The starting design was a nanobody that, in the model, lay across a largely hydrophobic face of its target, a DUF1905 domain-containing protein from an Actinomycetota bacterium.

Target sequence: MPYEFKTKGELFEWRGPAPFYFVKVDPKTSALIKQRSRALSYGWGVLHVNGEISGIKFETALIPKDETYYFPIKNAVRQTLDLQLDDEVRIEFNLGKGIA

Starting nanobody: EVQLAESGGGLVEPGGSLRLSCAASGRTFGFWLAGWGRQAPGKQRELVATIFFFGEQYYVDSVKGRFTISRDNAKNTVYLQMNSLKPEDTAVYYCNAETFDYYADFFESWGQGTQVTVSS

Folding the sequences together gives this model.
Amino acid sequence: MPYEFKTKGELFEWRGPAPFYFVKVDPKTSALIKQRSRALSYGWGVLHVNGEISGIKFETALIPKDETYYFPIKNAVRQTLDLQLDDEVRIEFNLGKGIA
Amino acid sequence: EVQLAESGGGLVEPGGSLRLSCAASGRTFGFWLAGWGRQAPGKQRELVATIFFFGEQYYVDSVKGRFTISRDNAKNTVYLQMNSLKPEDTAVYYCNAETFDYYADFFESWGQGTQVTVSS
């Protein structure tokens, strides 16, 4: 299936109760996501995504922060692709449905 | 791995209030997101309110100003304060969470539901 959205950014670590790994969604893509979620009548705040990084498929949820979204990078994906901090990560994705 | 237990539902008159609770148990360090959906008879489940990891909150338009989501991270518990209840709020309310473990893996769970009935 073709992906409607793409973003790229550097992998970074955020330390809360445990270390987490994210890519910030770029501002242009963030604006498109907001526009698309409003237009879809079922964008209820939870933005599930299905995406792909270098051939590895995954599902997650976009986490709102700093007037954009943080894209969580699961440990399984990070380890499979041997991603390192500050690597540029290119993500292609579609918005999924919320609850139901 | 993670179980969600809802409580606080019941029968209430229009204009009344209820507070729903959802406690997560099992192997979890916390919530990526947690929230509430609801399903009225013969309808699809709809998202009602969500609180995200960094504290951002979302509400469906029909409950804005009447419902407030909050959480107690120490208890792995999410609350929905429902005020000014209307007959159209009648539904089974389901807790939904995406939790994380030490490895930051996501686990989506739904509770069994708690009935809210607003009798007019």
């Amino acid at each position: 299936m073709p992906y409607e959205f793409k973003t790229k950014g550097e992998l970074f670590e955020w330390r809360g109760p445990a270390p987490f790994y994210f890519v910030k969604v770029d501002p242009k893509t963030s604006a498109l996501i907001k526009q698309r979620s409003r237009a879809l009548s079922y964008g209820w705040g939870v933005l599930h995504v299905n995406g792909e990084i270098s051939g590895i498929k995954f599902e997650t949820a976009l986490i709102p922060k700093d007037e954009t979204y943080y894209f969580p990078i699961k440990n399984a994906v990070r380890q499979t692709l041997d991603l390192q901090l500050d690597d540029e990560v290119r993500i292609e994705f579609n918005l999924g449905k919320g609850i139901a | 791995e993670v179980q969600l237990a809802e409580s606080g539902g019941g029968l209430v008159e229009p204009g009344g209030s209820l507070r729903l609770s959802c406690a997560a148990s099992g192997r979890t360090f916390g919530f990526w997101l947690a929230g509430w959906g609801r399903q009225a008879p013969g309808k699809q489940r709809e998202l009602v309110a969500t609180i995200f990891f960094f504290g951002e909150q979302y509400y469906v338009d029909s409950v804005k100003g009447r419902f407030t989501i909050s959480r107690d991270n120490a208890k792995n518990t999410v609350y929905l304060q429902m005020n000014s209840l209307k007959p159209e709020d009648t539904a089974v309310y389901y807790c939904n969470a995406e939790t994380f473990d030490y490895y930051a893996d996501f686990f989506e769970s739904w509770g069994q539901g708690t009935q809210v009935t607003v009798s007019s």

Numbering runs sequentially along each chain and follows no antibody scheme. The binder's W32 (CDR1) and F53 and F54 (CDR2) covered a patch formed by target W14, F20, F22 and I63. Binder L33, L47, F52 and Y58 lined the target's W44–V46 loop, while CDR3 reached target P17, F20, H48 and N75.

All structures and outcomes here were computed, and no affinity was measured. Each candidate was built on and compared with the best design so far, called the reference.

## Candidate 1

F29→S + Y58→K came out ahead in the prediction and became the reference. Position 29 in CDR1 had no steady contact either way. In CDR2, Y58 had rested on target W44 and G45, whereas lysine met only W44, a ring its long aliphatic stem can lie against. Neither change was tried alone, so the credit could not be assigned.

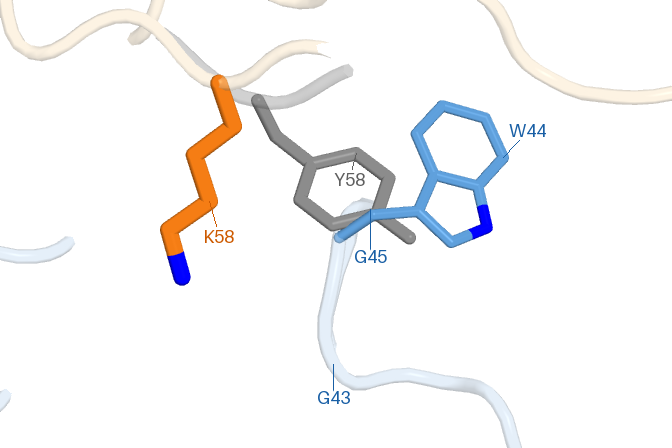
Y58→K beside target G43, W44 and G45, with the old side chain gray, the new one orange and target residues blue. Throughout, dashed lines are the polar contacts of just the one model drawn; the text goes by what most predictions agree on, which may be fewer bonds.

## Candidate 2

T50→S + E56→G, both in CDR2, came out behind in the prediction. T50 had grazed target W44 and V46, and E56 had leaned on target P64. The candidate could not be placed reliably, so its contacts were unknown. Smaller side chains and a more flexible backbone may have loosened the loop.

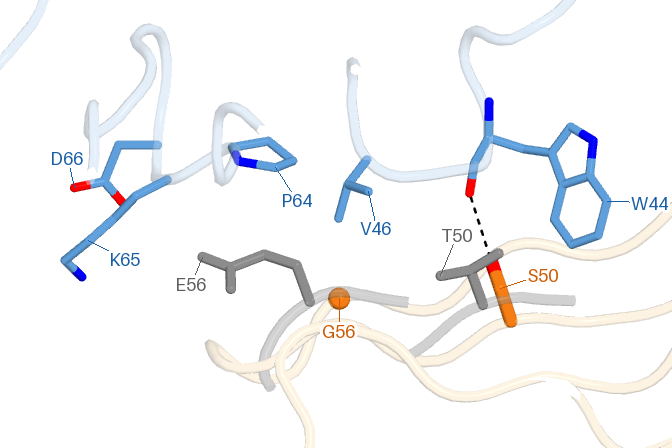
T50→S + E56→G near target W44, V46 and P64.

## Candidate 3

With F106→V in CDR3, the design came out ahead in the prediction, giving a new reference. Phenylalanine had touched target T60, P72 and K74, while valine made no lasting contact. Lost contacts do not explain a gain, though the bulky ring may have hindered the seating of neighbouring residues.

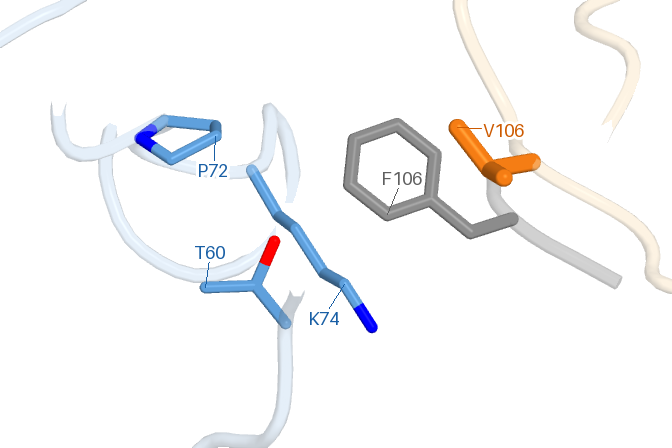
F106→V with target T60, P72 and K74.

## Candidate 4

W32→F + E108→F came out far behind in the prediction. The smaller ring at 32 kept target I63 and P72 but traded F20 and F22 for A61 and L62. In CDR3, E108 gave up a salt bridge to target K97 for a nonpolar contact with I99. Either the retreat from the aromatic patch or the lost charge pair could have been costly.

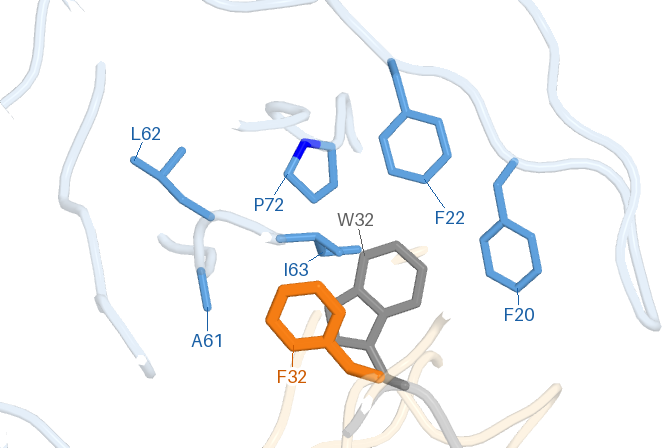
W32→F among target F20, F22, A61, L62, I63 and P72.

## Candidate 5

The CDR2 pair F52→N + F53→I came out behind in the prediction. F52 had covered target V46 and P64, but asparagine met only I63. I53 kept target W14 and F20 and added P17. The pose shifted, and binder Y103 lost its backbone hydrogen bond to target N75. A polar amide was probably a poor substitute for a ring on this nonpolar surface.

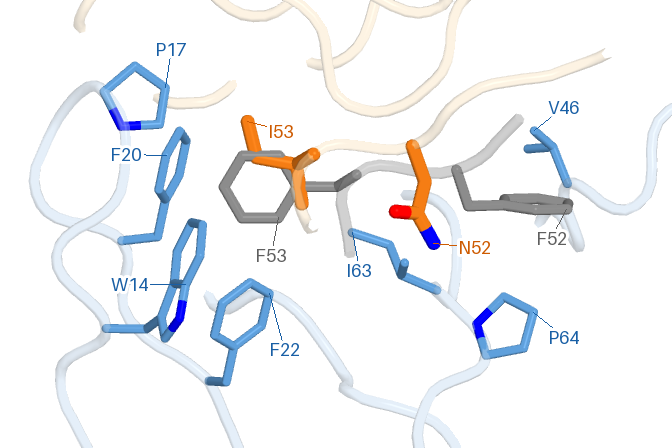
F52→N + F53→I with target W14, P17, F20, V46, I63 and P64.

## Candidate 6

T28→I + E98→D put the design far behind in the prediction. Position 28 in CDR1 stayed clear of the target, and the shorter acid at 98 in CDR3 still hydrogen-bonded to target H48. However, binder F100 left target P17 and binder A104 left target F20, suggesting that CDR3 had been displaced.

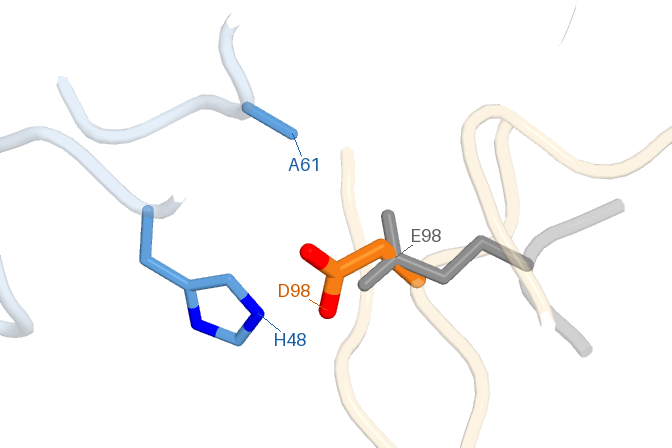
E98→D beside target H48 and A61.

## Candidate 7

G30→M + E108→F also came out far behind in the prediction. Methionine gave CDR1 new contacts with target P17 and F20, but binder F100 lost P17 and binder W32 lost target F22. F108 only brushed target A100. Both candidates lacking the salt bridge to target K97 had now fared badly, which pointed to E108 without isolating it.

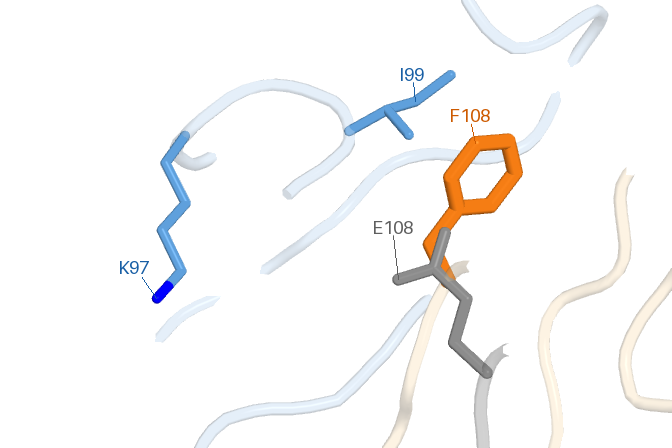
E108→F near target K97 and I99.

## Candidate 8

On its own, W32→F came out behind in the prediction. Phenylalanine held target F20, I63 and P72 but no longer reached F22, so with these neighbours the larger indole seemed to fill the patch better. The setback was smaller than in candidate 4, implying that E108→F had added to the loss there.

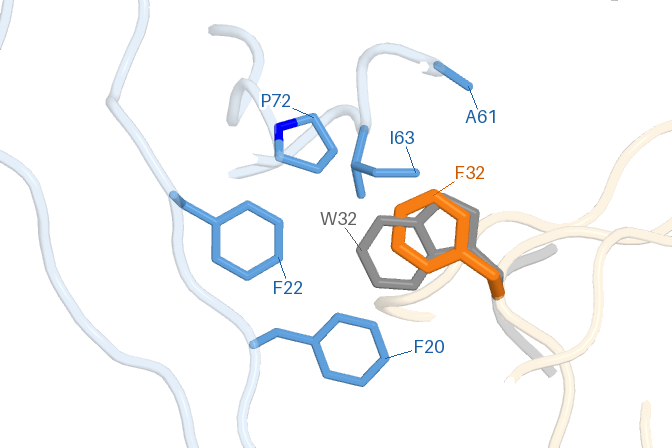
W32→F with target F20, F22, I63 and P72.

## Candidate 9

The single CDR3 change D105→H came out far behind in the prediction. Neither side chain touched the target steadily, so the contacts offered no explanation. An effect on loop shape or overall charge was possible.

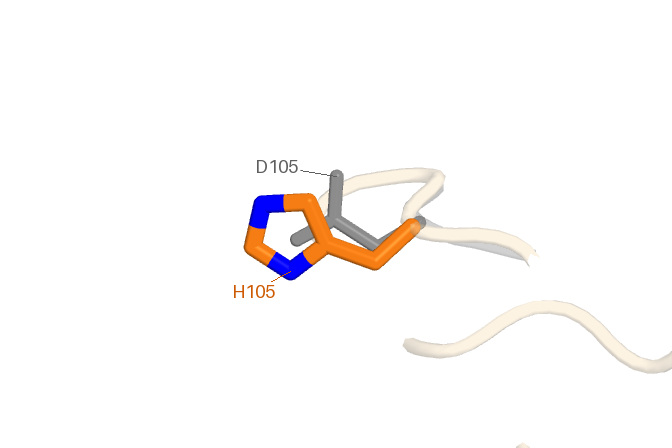
D105→H, with no target residue close enough to be drawn.

## Candidate 10

A104→G left the design behind in the prediction. The alanine methyl in CDR3 had sat against target F20, whereas glycine merely skimmed K74, and binder F100 lost target P17. Removing the methyl may have cost both a small hydrophobic contact and some loop rigidity.

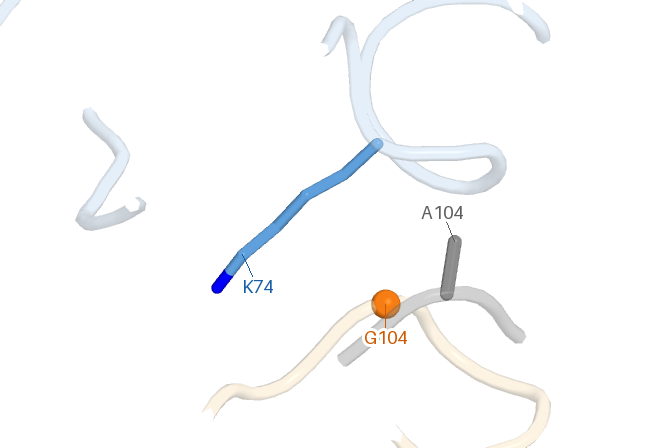
A104→G near target K74, with the old binder laid onto the new pose.

## Candidate 11

Tried alone, E98→D came out behind in the prediction. The hydrogen bond to target H48 survived, and binder D105 gained a salt bridge to target K74, but the F100 contact with target P17 and the Y103 bond to target N75 disappeared. Reaching H48 with a shorter side chain may have pulled CDR3 out of place. The larger loss in candidate 6 suggested that T28→I had also hurt.

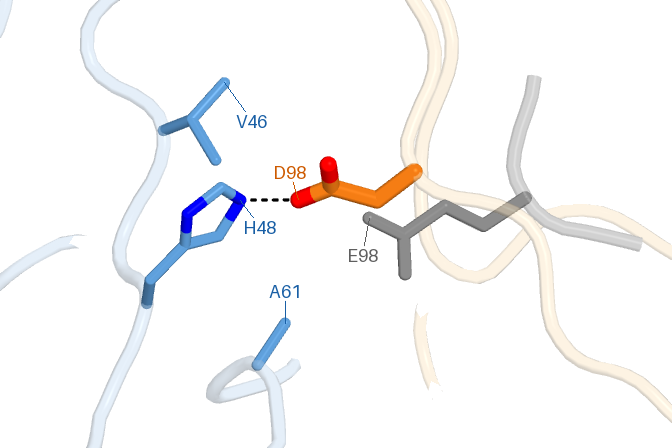
E98→D with target V46, H48 and A61.

## Candidate 12

T50→I + K58→R came out behind in the prediction. In the reference, T50 hydrogen-bonded to the backbone of target W44. Isoleucine lay against target W44 and V46 but had no hydroxyl to make that bond, a plausible source of the loss. Neither lysine nor arginine at 58 held a steady contact in this comparison.

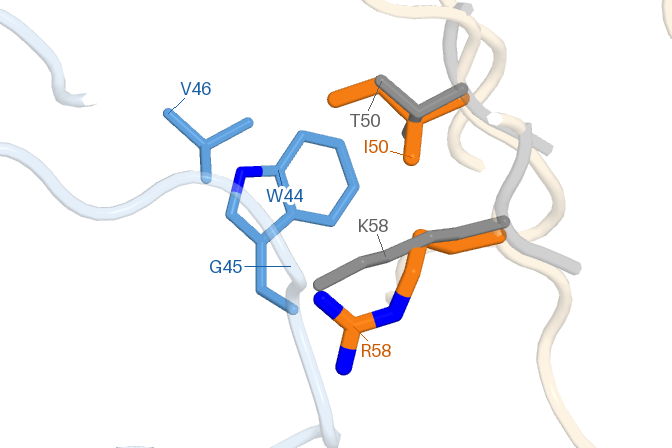
T50→I + K58→R along target W44, G45 and V46.

## Candidate 13

The design carrying W32→L + F54→L came out behind in the prediction. L32 kept target F20 and I63 and reached W14, but lost F22 and P72. F54 had nestled among target W14, F22, I63, K65 and Y70, of which leucine retained only W14. The pose shifted, and binder F52 and F53 moved onto target Y70. Leucines were apparently too small to replace both rings.

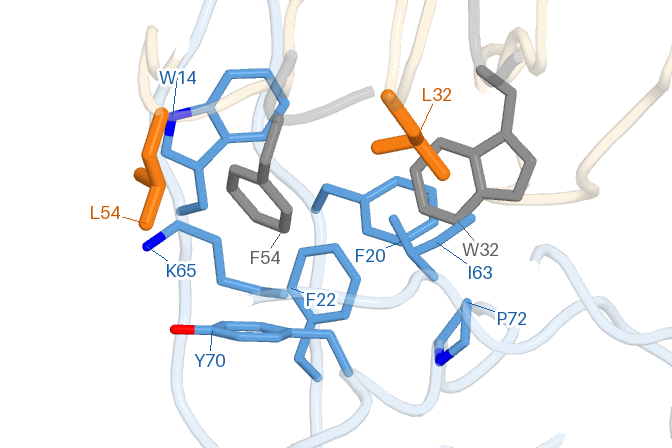
W32→L + F54→L among target W14, F20, F22, I63, K65, Y70 and P72.

## Candidate 14

W32→F + F53→I came out ahead in the prediction and was adopted as the reference. This time F32 kept target F22 along with F20, I63 and P72, and I53 preserved the contacts with W14 and F20. In CDR3, A104 gained target P19 and D105 formed a hydrogen bond to target N75.

Since W32→F alone had lost ground, F53→I made the difference in this setting, perhaps by leaving room for F32 to settle. Whether it would have helped beside W32 was not tested in isolation.

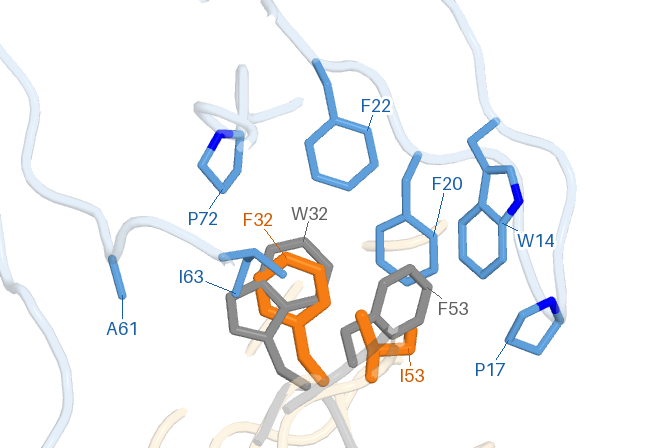
W32→F + F53→I with target W14, F20, F22, I63 and P72.

## Candidate 15

On this new reference, A104→G came out about level in the prediction and was not kept. Alanine had fitted against target A18, P19 and F20, while glycine stayed loosely near them and N75. The methyl mattered less than in candidate 10, possibly because the loop now had other support.

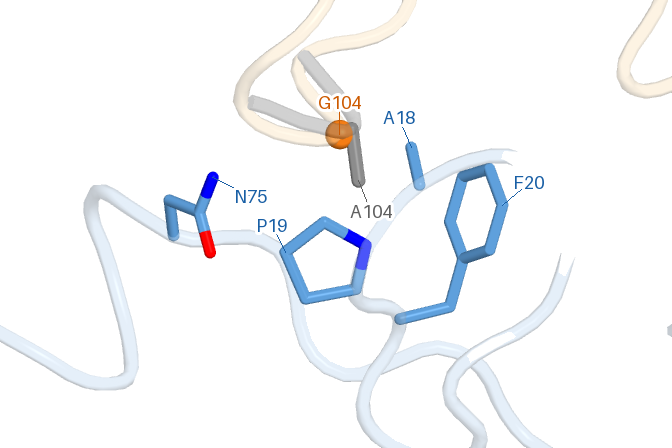
A104→G beside target A18, P19, F20 and N75.

## Candidate 16

F52→N + F107→V came out far behind in the prediction. Of target V46, I63 and P64, asparagine retained only I63, and position 107 in CDR3 made no steady contact before or after. As in candidate 5, binder E56 left target P64 for a salt bridge with K65, at the price of approaching the like-charged D66. The D105 bond to target N75 also went.

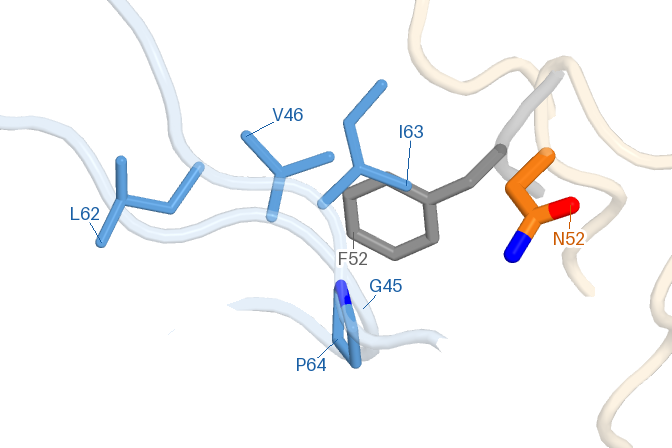
F52→N with target V46, I63 and P64.

## Candidate 17

Likewise, F52→N + E56→V came out far behind in the prediction. N52 touched target I63 and hydrogen-bonded to the backbone of P64, but lost V46, and V56 only grazed P64. Binder A104 and D105 again let go of target P19 and N75. Every candidate with N52 had lost ground, which suggested a need for the ring, although that change was never made alone.

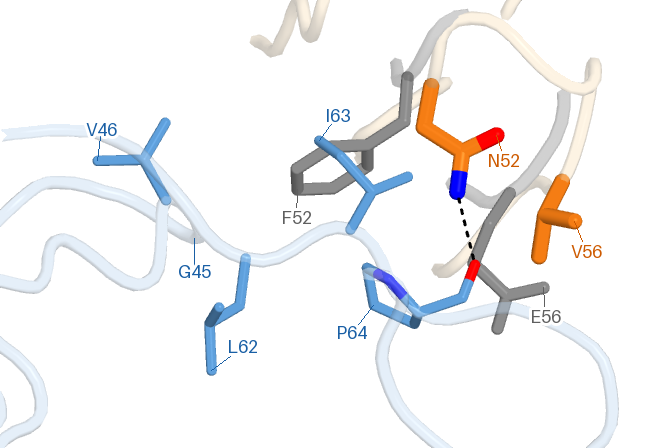
F52→N + E56→V near target V46, I63 and P64.

## Candidate 18

L33→W + A104→M came out far behind in the prediction. Tryptophan in CDR1 touched target V46, just as leucine had. Methionine kept target F20 and reached N75 but lost A18 and P19. Binder F32 lost target F22, and D105 lost its bond to N75. The added bulk at one or both sites probably crowded a close fit.

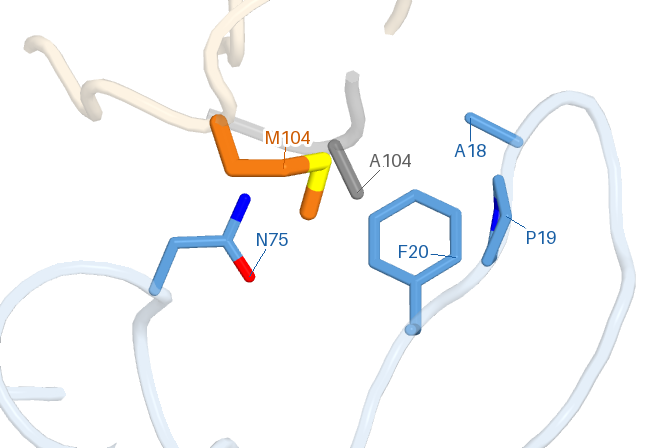
A104→M with target A18, P19, F20 and N75.

## What the target wants from a binder

The best design was candidate 14, carrying F29→S + W32→F + F53→I + Y58→K + F106→V. It came out far ahead of the start in the prediction, with a confidently modelled interface.

Final nanobody: EVQLAESGGGLVEPGGSLRLSCAASGRTSGFFLAGWGRQAPGKQRELVATIFIFGEQKYVDSVKGRFTISRDNAKNTVYLQMNSLKPEDTAVYYCNAETFDYYADVFESWGQGTQVTVSS

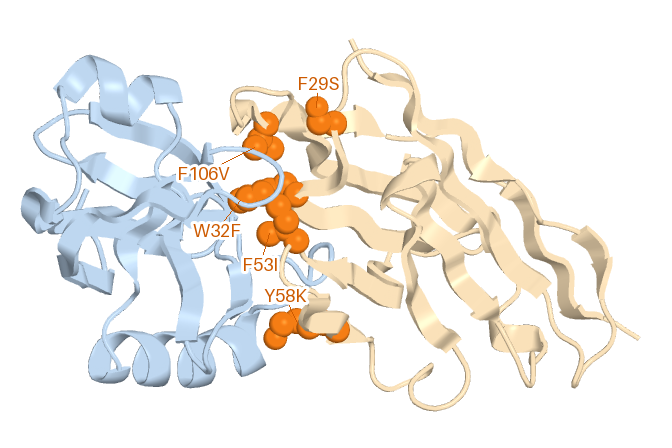
The whole final complex, with the target pale blue, the binder pale orange and side chains that differ from the start as orange spheres.

The predictions favor a closely fitted hydrophobic core. Aromatic rings at binder 32 and 54 covered the patch around target F22 and I63, with phenylalanine at 32 favored only alongside isoleucine at 53, which met target W14 and F20. Binder F52 spanned target V46, I63 and P64, while leucines at 33 and 47 lined the W44–V46 loop.

In CDR3, they favor F100 and a small residue at 104 against target P17–F20, the Y103 backbone and D105 bonding to target N75, and valine over phenylalanine at 106. Binder T50, E98 and E108 also appeared worth keeping, although their polar contacts were not steady features of the final model.

The predictions argue against asparagine at 52, leucines at both 32 and 54, added bulk at 33 and 104 together, a shorter acid at 98, histidine at 105 and phenylalanine at 108. New contacts were no guarantee of progress, since they often came with losses elsewhere in the interface.